Mutating a minibinder against a fungal thioesterase domain

The target is a thioesterase domain-containing protein from Atheliaceae.

Target sequence: MSKQKDNASEDASRIAGNVSLDLKEFIALQFKDIMVNKTGIGFAQSVGTRFTLTEISWLKKPEEPERMEARVVMEGIVDDDMANSWGNLHGGCTAYLADICTTMALLTFDMLTDGYRGSVSQALNMMYHSPASIGDKLRIVNTTMTVGSRAMSARCEIWNETHHRLVASAVHAKMVPSMPKQKAQL

Starting binder sequence: MSRVERLEREFYRTLAILMDMQREVQRRLDGEDRERIAREFDEIIRDFHRLYLRARRVLEEEER

The two are predicted to dock like this:
């Protein structure tokens, strides 16, 4: 029996939200894999792996109830290797978290709609609102904004749960790349 | 467990394997081959997912 199956089932049973257990398992696995692959290669591996998925939901948009949004939430603690020289959450780490976490919301949307799109980042627009110190608990809330055939975007809000303040917000825009044109040979 | 639920479980588990394969192959390739093969994997994965959705609809209709 695959270790992948056992770990995903155990982790997924703790994730809140109204999507199936199988989808929760899948998204949890992809979240782990985007941070650390099986060969151990990945950007900021020690940071990302300390964040836990806490919710995956499929919701009506409040402003347009005939439309749906995916909501994905993660939580984690600010640690030494996430901080700048002043002991506050580094802006680069904040952007890294927004990047990977909004990607999980977009993936969830794909799974619940027309299927996997395979996209690359076009823009990540960050706004930094307040600091978070080492030891503070972060809550990272991601919701899909628009998902079309080629272009998609998701919103991220990073909250300091220890001090109840908005740390950062972001919009991540992604795009399905154009198909490469066939070359003369192969 | 229903036929639809079993199909969904097997689909997500298979999809995870395909995406893992894509990541491993992509890491071992260089340059334009890496990007091209990654996109080809994306296309195959997308087609597999759409096939699953069609199959799922058929099973749901049969269970009505």
């Amino acid at each position: 029996m695959s270790k992948q199956k056992d770990n995903a089932s155990e982790d997924a049973s703790r994730i809140a939200g109204n999507v199936s257990l199988d989808l929760k398992e899948f998204i949890a696995l992809q979240f782990k894999d985007i941070m650390v692959n099986k060969t151990g290669i990945g950007f900021a591996q020690s940071v990302g792996t300390r964040f836990t998925l806490t919710e995956i939901s499929w919701l009506k948009k409040p402003e347009e109830p005939e439309r749906m949004e995916a909501r994905v939430v993660m939580e984690g603690i600010v640690d030494d290797d996430m901080a700048n020289s002043w002991g506050n959450l580094h802006g680069g780490c904040t952007a890294y978290l927004a990047d990977i976490c909004t990607t999980m919301a977009l993936l969830t949307f794909d799974m619940l709609t027309d299927g996997y799109r395979g996209s690359v980042s076009q823009a990540l627009n960050m706004m930094y609102h307040s600091p978070a110190s080492i030891g503070d608990k972060l809550r990272i809330v991601n919701t899909t904004m628009t998902v079309g055939s080629r272009a998609m975007s998701a919103r991220c809000e990073i909250w300091n749960e220890t001090h109840h303040r908005l740390v950062a917000s972001a919009v991540h825009a992604k795009m399905v790349p154009s198909m490469p044109k066939q070359k003369a040979q192969l | 467990m229903s036929r639809v639920e079993r199909l969904e479980r097997e689909f997500y588990r298979t999809l995870a394997i395909l995406m893992d394969m894509q990541r491993e192959v992509q890491r071992r390739l260089d340059g334009e081959d890496r990007e091209r093969i990654a996109r080809e994997f994306d296309e195959i994965i997308r087609d597999f997912h759409r096939l699953y959705l069609r199959a799922r609809r058929v099973l749901e209709e049969e269970e009505r």

Every binding outcome here is judged from the interface of a predicted structure, so structures and outcomes alike are computed, not measured.

With the mutation D42W, the binder is predicted to end up binding about as well as before. Asp42, on the binder's second helix, forms a hydrogen bond with target Tyr116. Tryptophan instead rests against target Tyr116 and Arg117 and hydrogen-bonds to the Arg117 backbone, apparently an even exchange. The starting design remains the parent, meaning the best design so far, from which each new candidate is made.

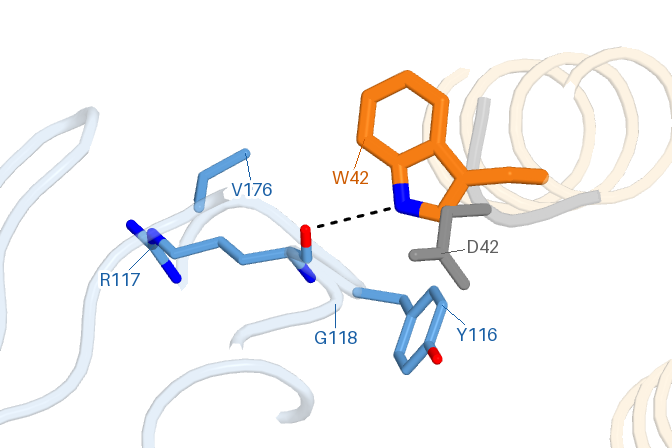
D42W beside target Tyr116 and Arg117, with the old side chain in gray, the new one in orange and target residues in blue. Only one of the repeated predictions is pictured each time, with dashes for its possible hydrogen bonds; a bond that most other predictions lack is treated as absent in the text.

Next it is L53R that is evaluated, and the result is a tighter predicted binder than the parent. Leu53, on the binder's second helix, lies against target Asp114, pairing a hydrocarbon with a charged group. Arginine forms a salt bridge with that aspartate, touches target Thr113 and hydrogen-bonds to the backbone of target Leu112. Nearby, binder His49 moves its hydrogen bond from the backbone of target Tyr116 to that of Thr113. A long, positive donor plausibly suits this acidic stretch better than leucine does. L53R is carried forward.

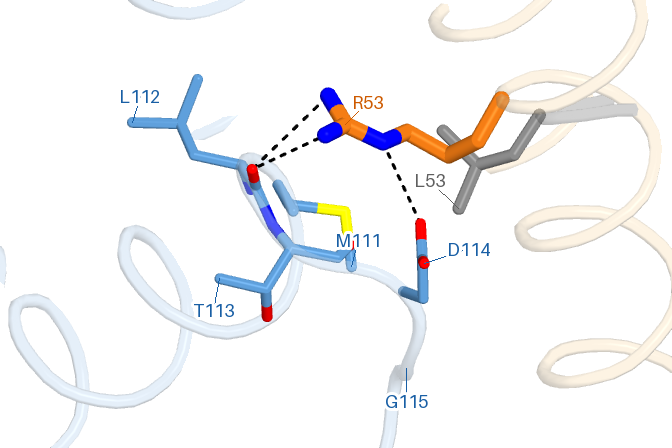
L53R with target Leu112, Thr113 and Asp114.

Taken on its own, Y12W appears binding-neutral in the prediction for this parent. Tyr12, on the binder's first helix, nestles against target Asp22, Leu23, Phe26 and Met111, and tryptophan meets the same residues. Elsewhere the binder gains contacts with target Tyr116 and Pro177 and loses others with Thr113. The mostly hydrophobic patch seems to accept the larger ring here without rewarding it, so tyrosine stays.

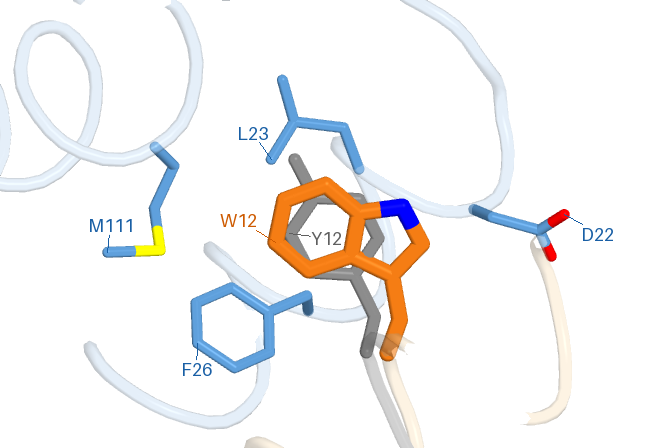
Y12W with target Asp22, Leu23, Phe26 and Met111.

Candidate R50K is predicted to preserve affinity. Arg50, on the binder's second helix, only grazes target Asp114, and lysine does likewise while keeping the positive charge. Binder His49 adds a hydrogen bond to the backbone of target Asp110, with no evident benefit. The parent is unchanged.

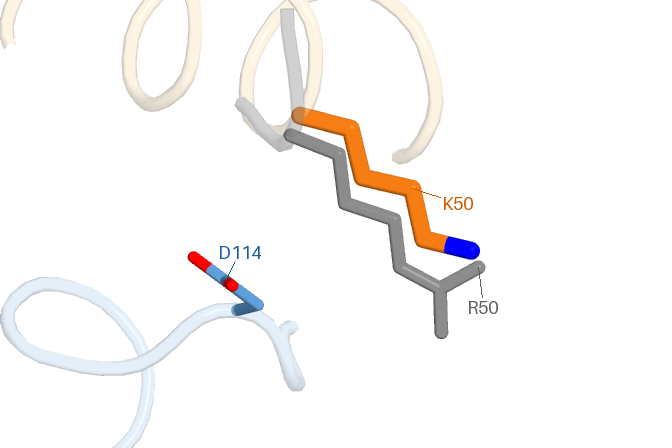
R50K near target Asp114.

As for E32W, modelled binding ends up much as it was. Glu32, on the binder's second helix, forms a salt bridge with target Lys183, whereas tryptophan finds no lasting partner. The ion pair therefore seems to contribute little, as is common when water competes for both charges. The mutation is not kept.

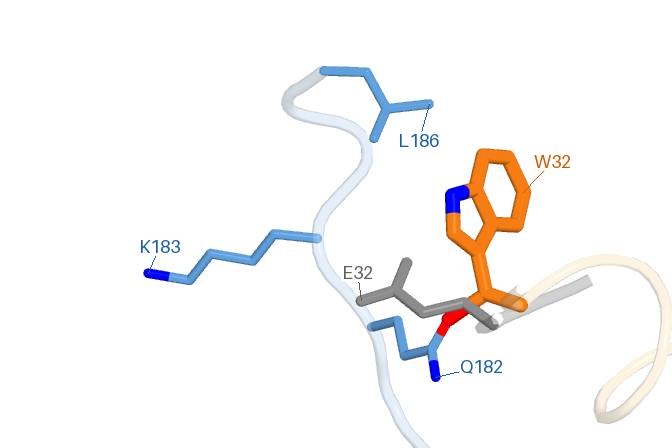
E32W with target Gln182, Lys183 and Leu186.

Now it is E8P/A16L/Q22F that is evaluated, and this candidate is predicted to bind more loosely than the parent. All three positions lie on the binder's first helix. Glu8 hydrogen-bonds to target Ser20, a bond that proline loses. Leu16 keeps alanine's contact with target Phe26 and also reaches Leu29, while Phe22 gives up glutamine's faint contact with target Tyr116. Binder His49 and Arg53 also lose hydrogen bonds to the backbones of target Thr113 and Leu112, though His49 gains one to Gly115. Proline, which tends to disrupt helices, is a reasonable suspect, but its effect is not isolated. None of the three is kept.

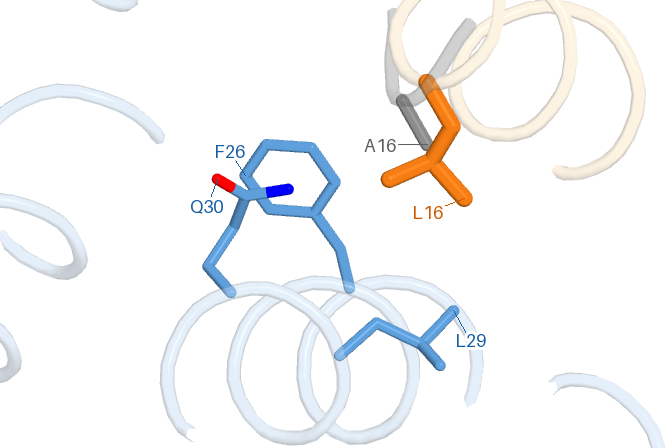
A16L with target Phe26, Leu29 and Gln30.

By itself, R23K appears to leave predicted binding unchanged. Arg23, on the binder's first helix, hydrogen-bonds to target Gln30 and forms a salt bridge with target Asp33. Lysine loses the hydrogen bond but holds the salt bridge, which suggests that the charge is the more useful feature. The parent retains arginine.

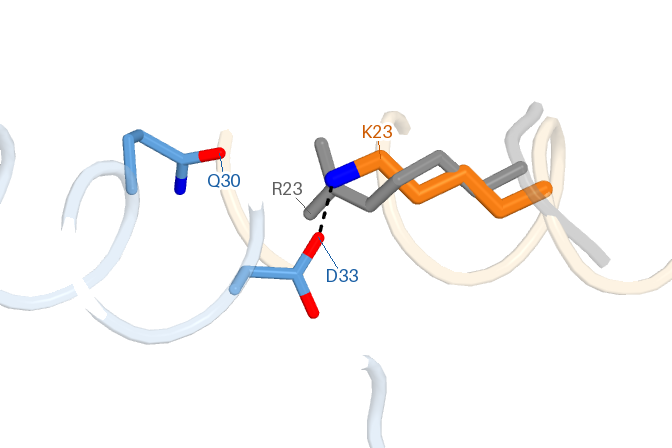
R23K with target Gln30 and Asp33.

Candidate R39W is predicted to enhance affinity. In the parent, Arg39 on the second helix leans on target Met179. Tryptophan spreads along the target loop, across Pro177, Ser178, Met179 and Pro180. A broad aromatic face is a good partner for proline rings and methionine, which probably explains the gain. In addition, binder Arg46 comes against target Arg117 despite their like charges, and binder His49 bonds to the backbone of target Asp110. R39W joins L53R in the parent.

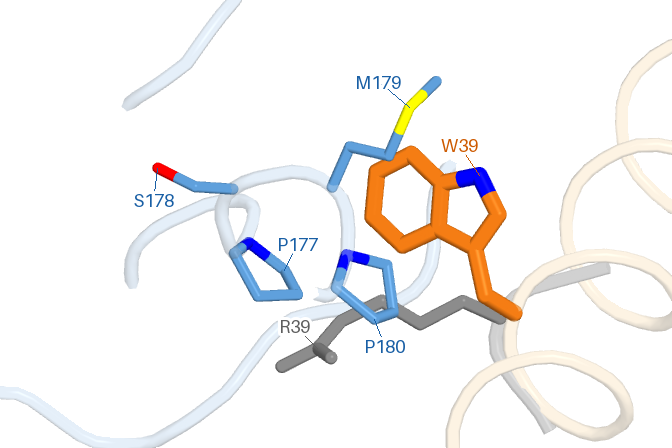
R39W with target Pro177, Ser178, Met179 and Pro180.

As for R23Q/I45V/R57Y, the binder ends up binding far worse in the prediction. On the binder's first helix, Gln23 loses arginine's links to target Gln30 and Asp33 and merely brushes Asn37. On the second, Tyr57 loses arginine's salt bridge with target Asp114 and makes no stable contact, while Val45 still meets target Tyr116 as isoleucine did. Binder His49 also loses backbone hydrogen bonds to target Asp110 and Thr113. Removing the positive partners of the target's aspartates is a likely cause, although the mutations cannot be judged separately. The parent stands.

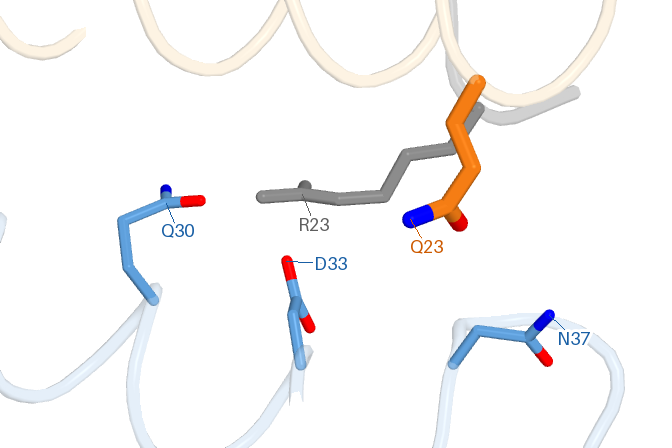
R23Q with target Gln30, Asp33 and Asn37.

The mutation under evaluation is now E35D, and the result is expected to bind as tightly as the parent. Glu35, on the binder's second helix, rests against target Pro180. Aspartate keeps the charge but, being one carbon shorter, scarcely reaches the proline. That contact seems dispensable, and the parent keeps Glu35.

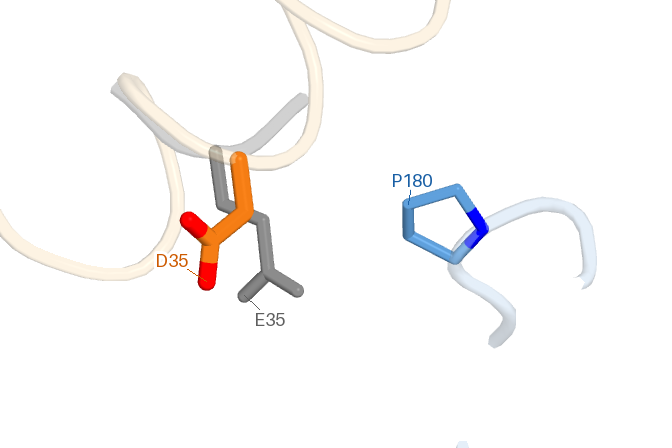
E35D near target Pro180.

Taken alone, I17E appears neutral for computed binding. Position 17 lies on the binder's first helix, but neither isoleucine nor glutamate engages the target consistently. This is presumably why even a switch from hydrophobic to charged goes unnoticed. It is not carried forward.

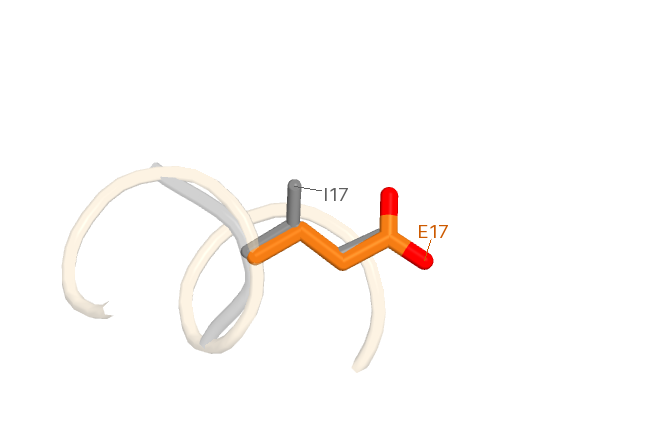
I17E, with no target residue close enough to be drawn.

Candidate W39Y/R46I/R53N is predicted to lower affinity. All three mutations are on the binder's second helix. Tyr39 still covers target Met179 and Pro180 but no longer Pro177 and Ser178. Ile46 removes the positive charge beside target Arg117, yet loses contact with Tyr116. Asn53 hydrogen-bonds to the backbone of target Thr113, giving up arginine's bond to Leu112 and its salt bridge with Asp114. Binder Arg57 loses its bridge to that aspartate too. Two previously helpful residues are replaced at once, so the loss is plausible but cannot be assigned to one position. The candidate is set aside.

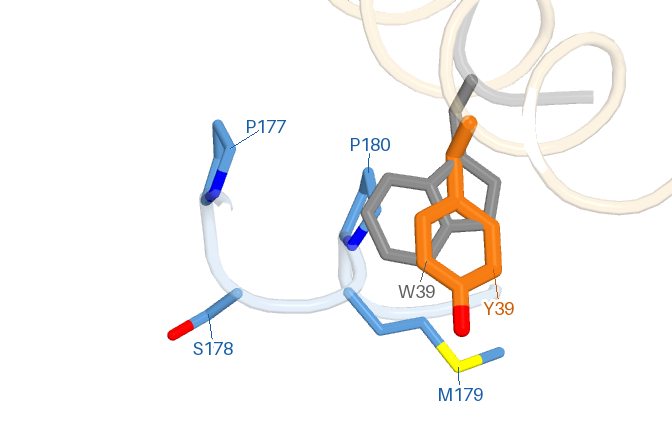
W39Y with the target loop from Pro177 to Pro180.

With R54K, the binder is expected to bind about as well as before. Neither arginine nor lysine at this second-helix position holds a contact with the target, and the charge is conserved. Neighboring binder Arg53 settles against target Asp114 without a discernible effect. The parent stays the same.

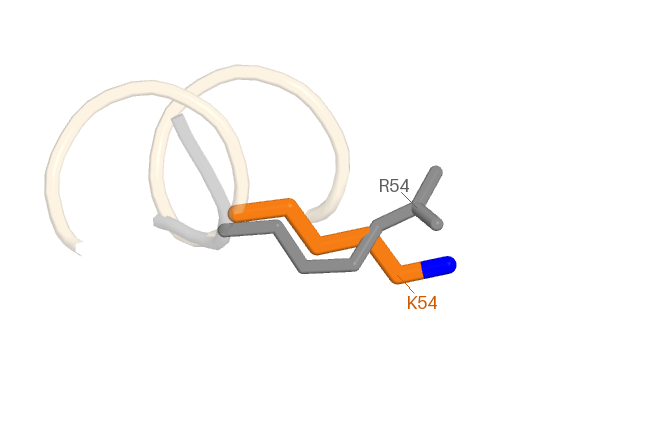
R54K, with no target residue near enough to show.

Here it is H49E that is evaluated, and the result is a far looser predicted binder than the parent. His49, on the binder's second helix, hydrogen-bonds to the backbones of target Asp110, Met111 and Thr113 and fits against Met111, Asp114 and Tyr116. Glutamate contacts only target Gly115 and Tyr116, bonding to the backbone of the latter. Histidine can donate hydrogen bonds to backbone carbonyls, which a charged carboxylate cannot. That loss, along with a new negative charge near the target's aspartates, probably accounts for the large drop. His49 is retained.

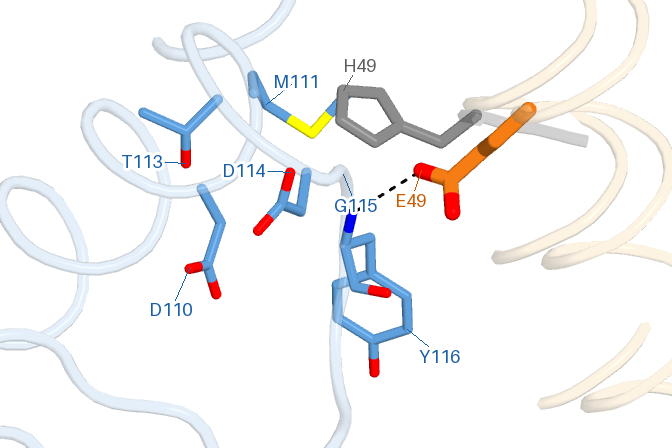
H49E with target Asp110, Met111, Thr113, Asp114, Gly115 and Tyr116.

On its own, E32A appears to make no difference to predicted binding. In this parent, binder Glu32 lies against target Lys183, and alanine lets that contact go. As with tryptophan earlier, losing it seems to cost nothing. The mutation is not adopted.

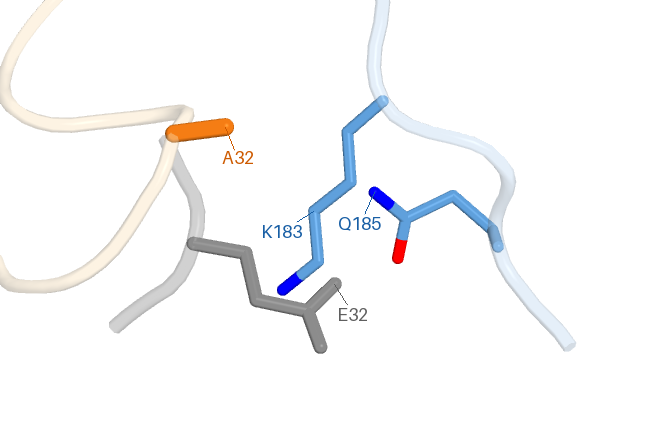
E32A with target Lys183 and Gln185.

Candidate E32D is computed to be affinity-preserving. Aspartate retains the negative charge but only skims target Lys183, which glutamate contacts more fully. Large, small and acidic replacements have now fared alike, suggesting that binder position 32 is peripheral. Glu32 remains.

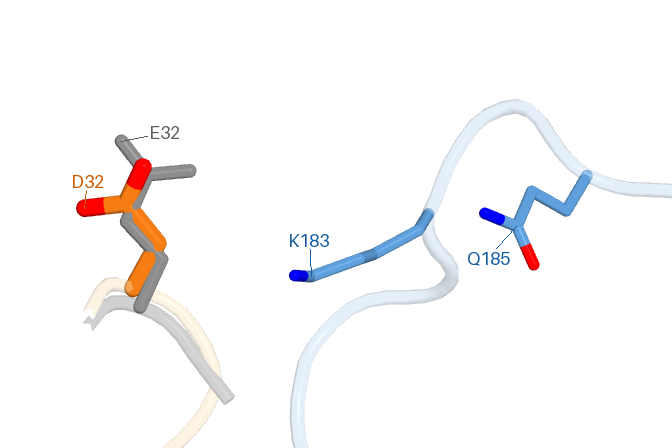
E32D with target Lys183 and Gln185.

As for I37A/D42E/R46H, the binder ends up with better predicted binding. All three sit on its second helix, where position 37 has no regular contact with the target before or after. Asp42 lies at the edge of contact with target Tyr116 and Gly118 in this parent, and the longer glutamate reaches the Gly118 backbone with a hydrogen bond. Arg46 presses against target Tyr116 and Arg117, placing like charges together. Histidine, usually neutral, lies against target Gly115 and Arg117 and hydrogen-bonds to Arg117 and the Tyr116 backbone. Binder His49 also gains a bond to that backbone, while binder Arg50 loses one to target Asp114. Less repulsion and new hydrogen bonds could both help, but no single mutation can be credited. All three are carried forward.

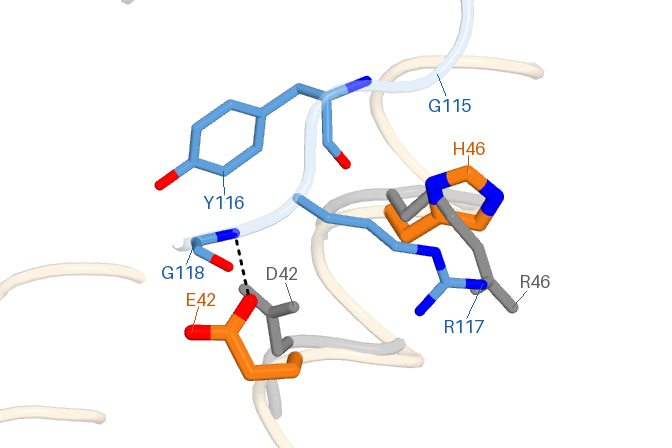
R46H and D42E with target Gly115, Tyr116, Arg117 and Gly118.

It is Y12W that is evaluated again, and this time the candidate is predicted to bind far more loosely than its parent. Tryptophan, like tyrosine, still meets target Asp22, Leu23, Phe26 and Met111. Elsewhere, binder Leu15 parts from target Met111, binder Glu43 loses a salt bridge with target Arg117, and binder His46 leaves target Gly115, although new contacts form with target Gln30 and Tyr116. The contacts at position 12 do not explain why a formerly neutral mutation now costs so much. Perhaps the larger ring requires a shift that the earlier interface could absorb and this one cannot. Tyr12 is kept.

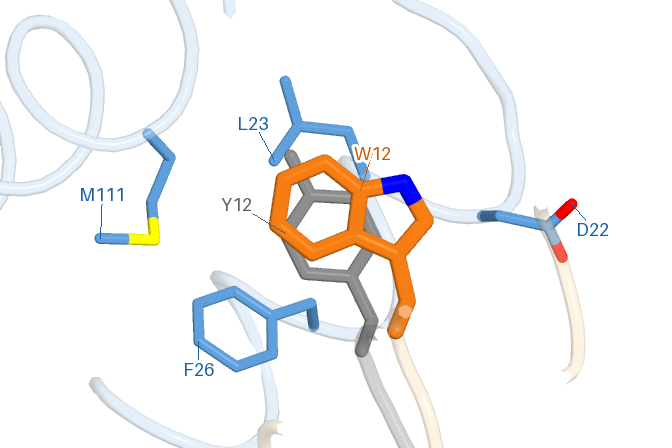
Y12W among target Asp22, Leu23, Phe26 and Met111.

The best design overall carries I37A/R39W/D42E/R46H/L53R and is predicted to bind far better than the starting design, with a confidently modelled interface.

Final binder sequence: MSRVERLEREFYRTLAILMDMQREVQRRLDGEDRERAAWEFEEIIHDFHRLYRRARRVLEEEER

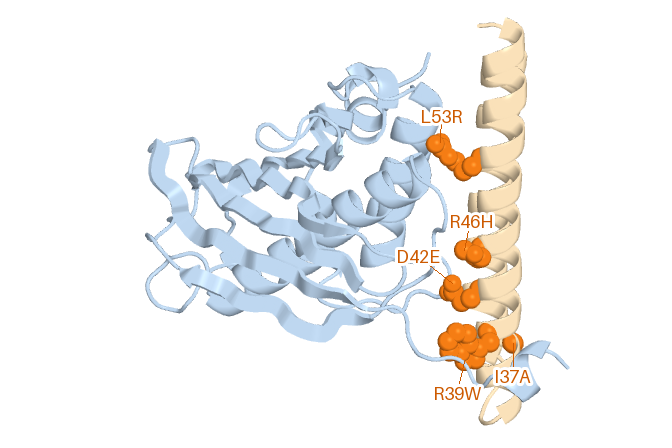
The whole final complex, with the target in pale blue, the binder in pale orange and the side chains that differ from the start as orange spheres.

The predictions favor a binder whose second helix complements the target stretch from Asp110 to Gly118, with its available backbone groups and charged side chains. Histidine at binder position 49 bonds to that backbone, and arginines at 53 and 57 pair with target Asp114. Binder Ile45 covers target Tyr116, and binder Glu43 pairs with target Arg117. Glutamate at 42 and histidine at 46 extend the binder's hydrogen bonding, though their support comes only from a combined change. At binder position 39, the favored side chain is tryptophan, laid against target Met179 and Pro180.

On the first helix, the favored design keeps binder Tyr12, Leu15, Ala16 and Met19 as a largely hydrophobic surface around target Phe26, with a positive residue at 23, arginine or lysine, facing target Asp33. Binder positions 17, 32, 35, 50 and 54 tolerate the replacements tried but gain nothing from them. The predictions argue against glutamate at 49 and against tryptophan at 12 in the improved design. With less certainty, because those mutations came in groups, they also discourage proline in the first helix and removing the positive charges that face the target's aspartates.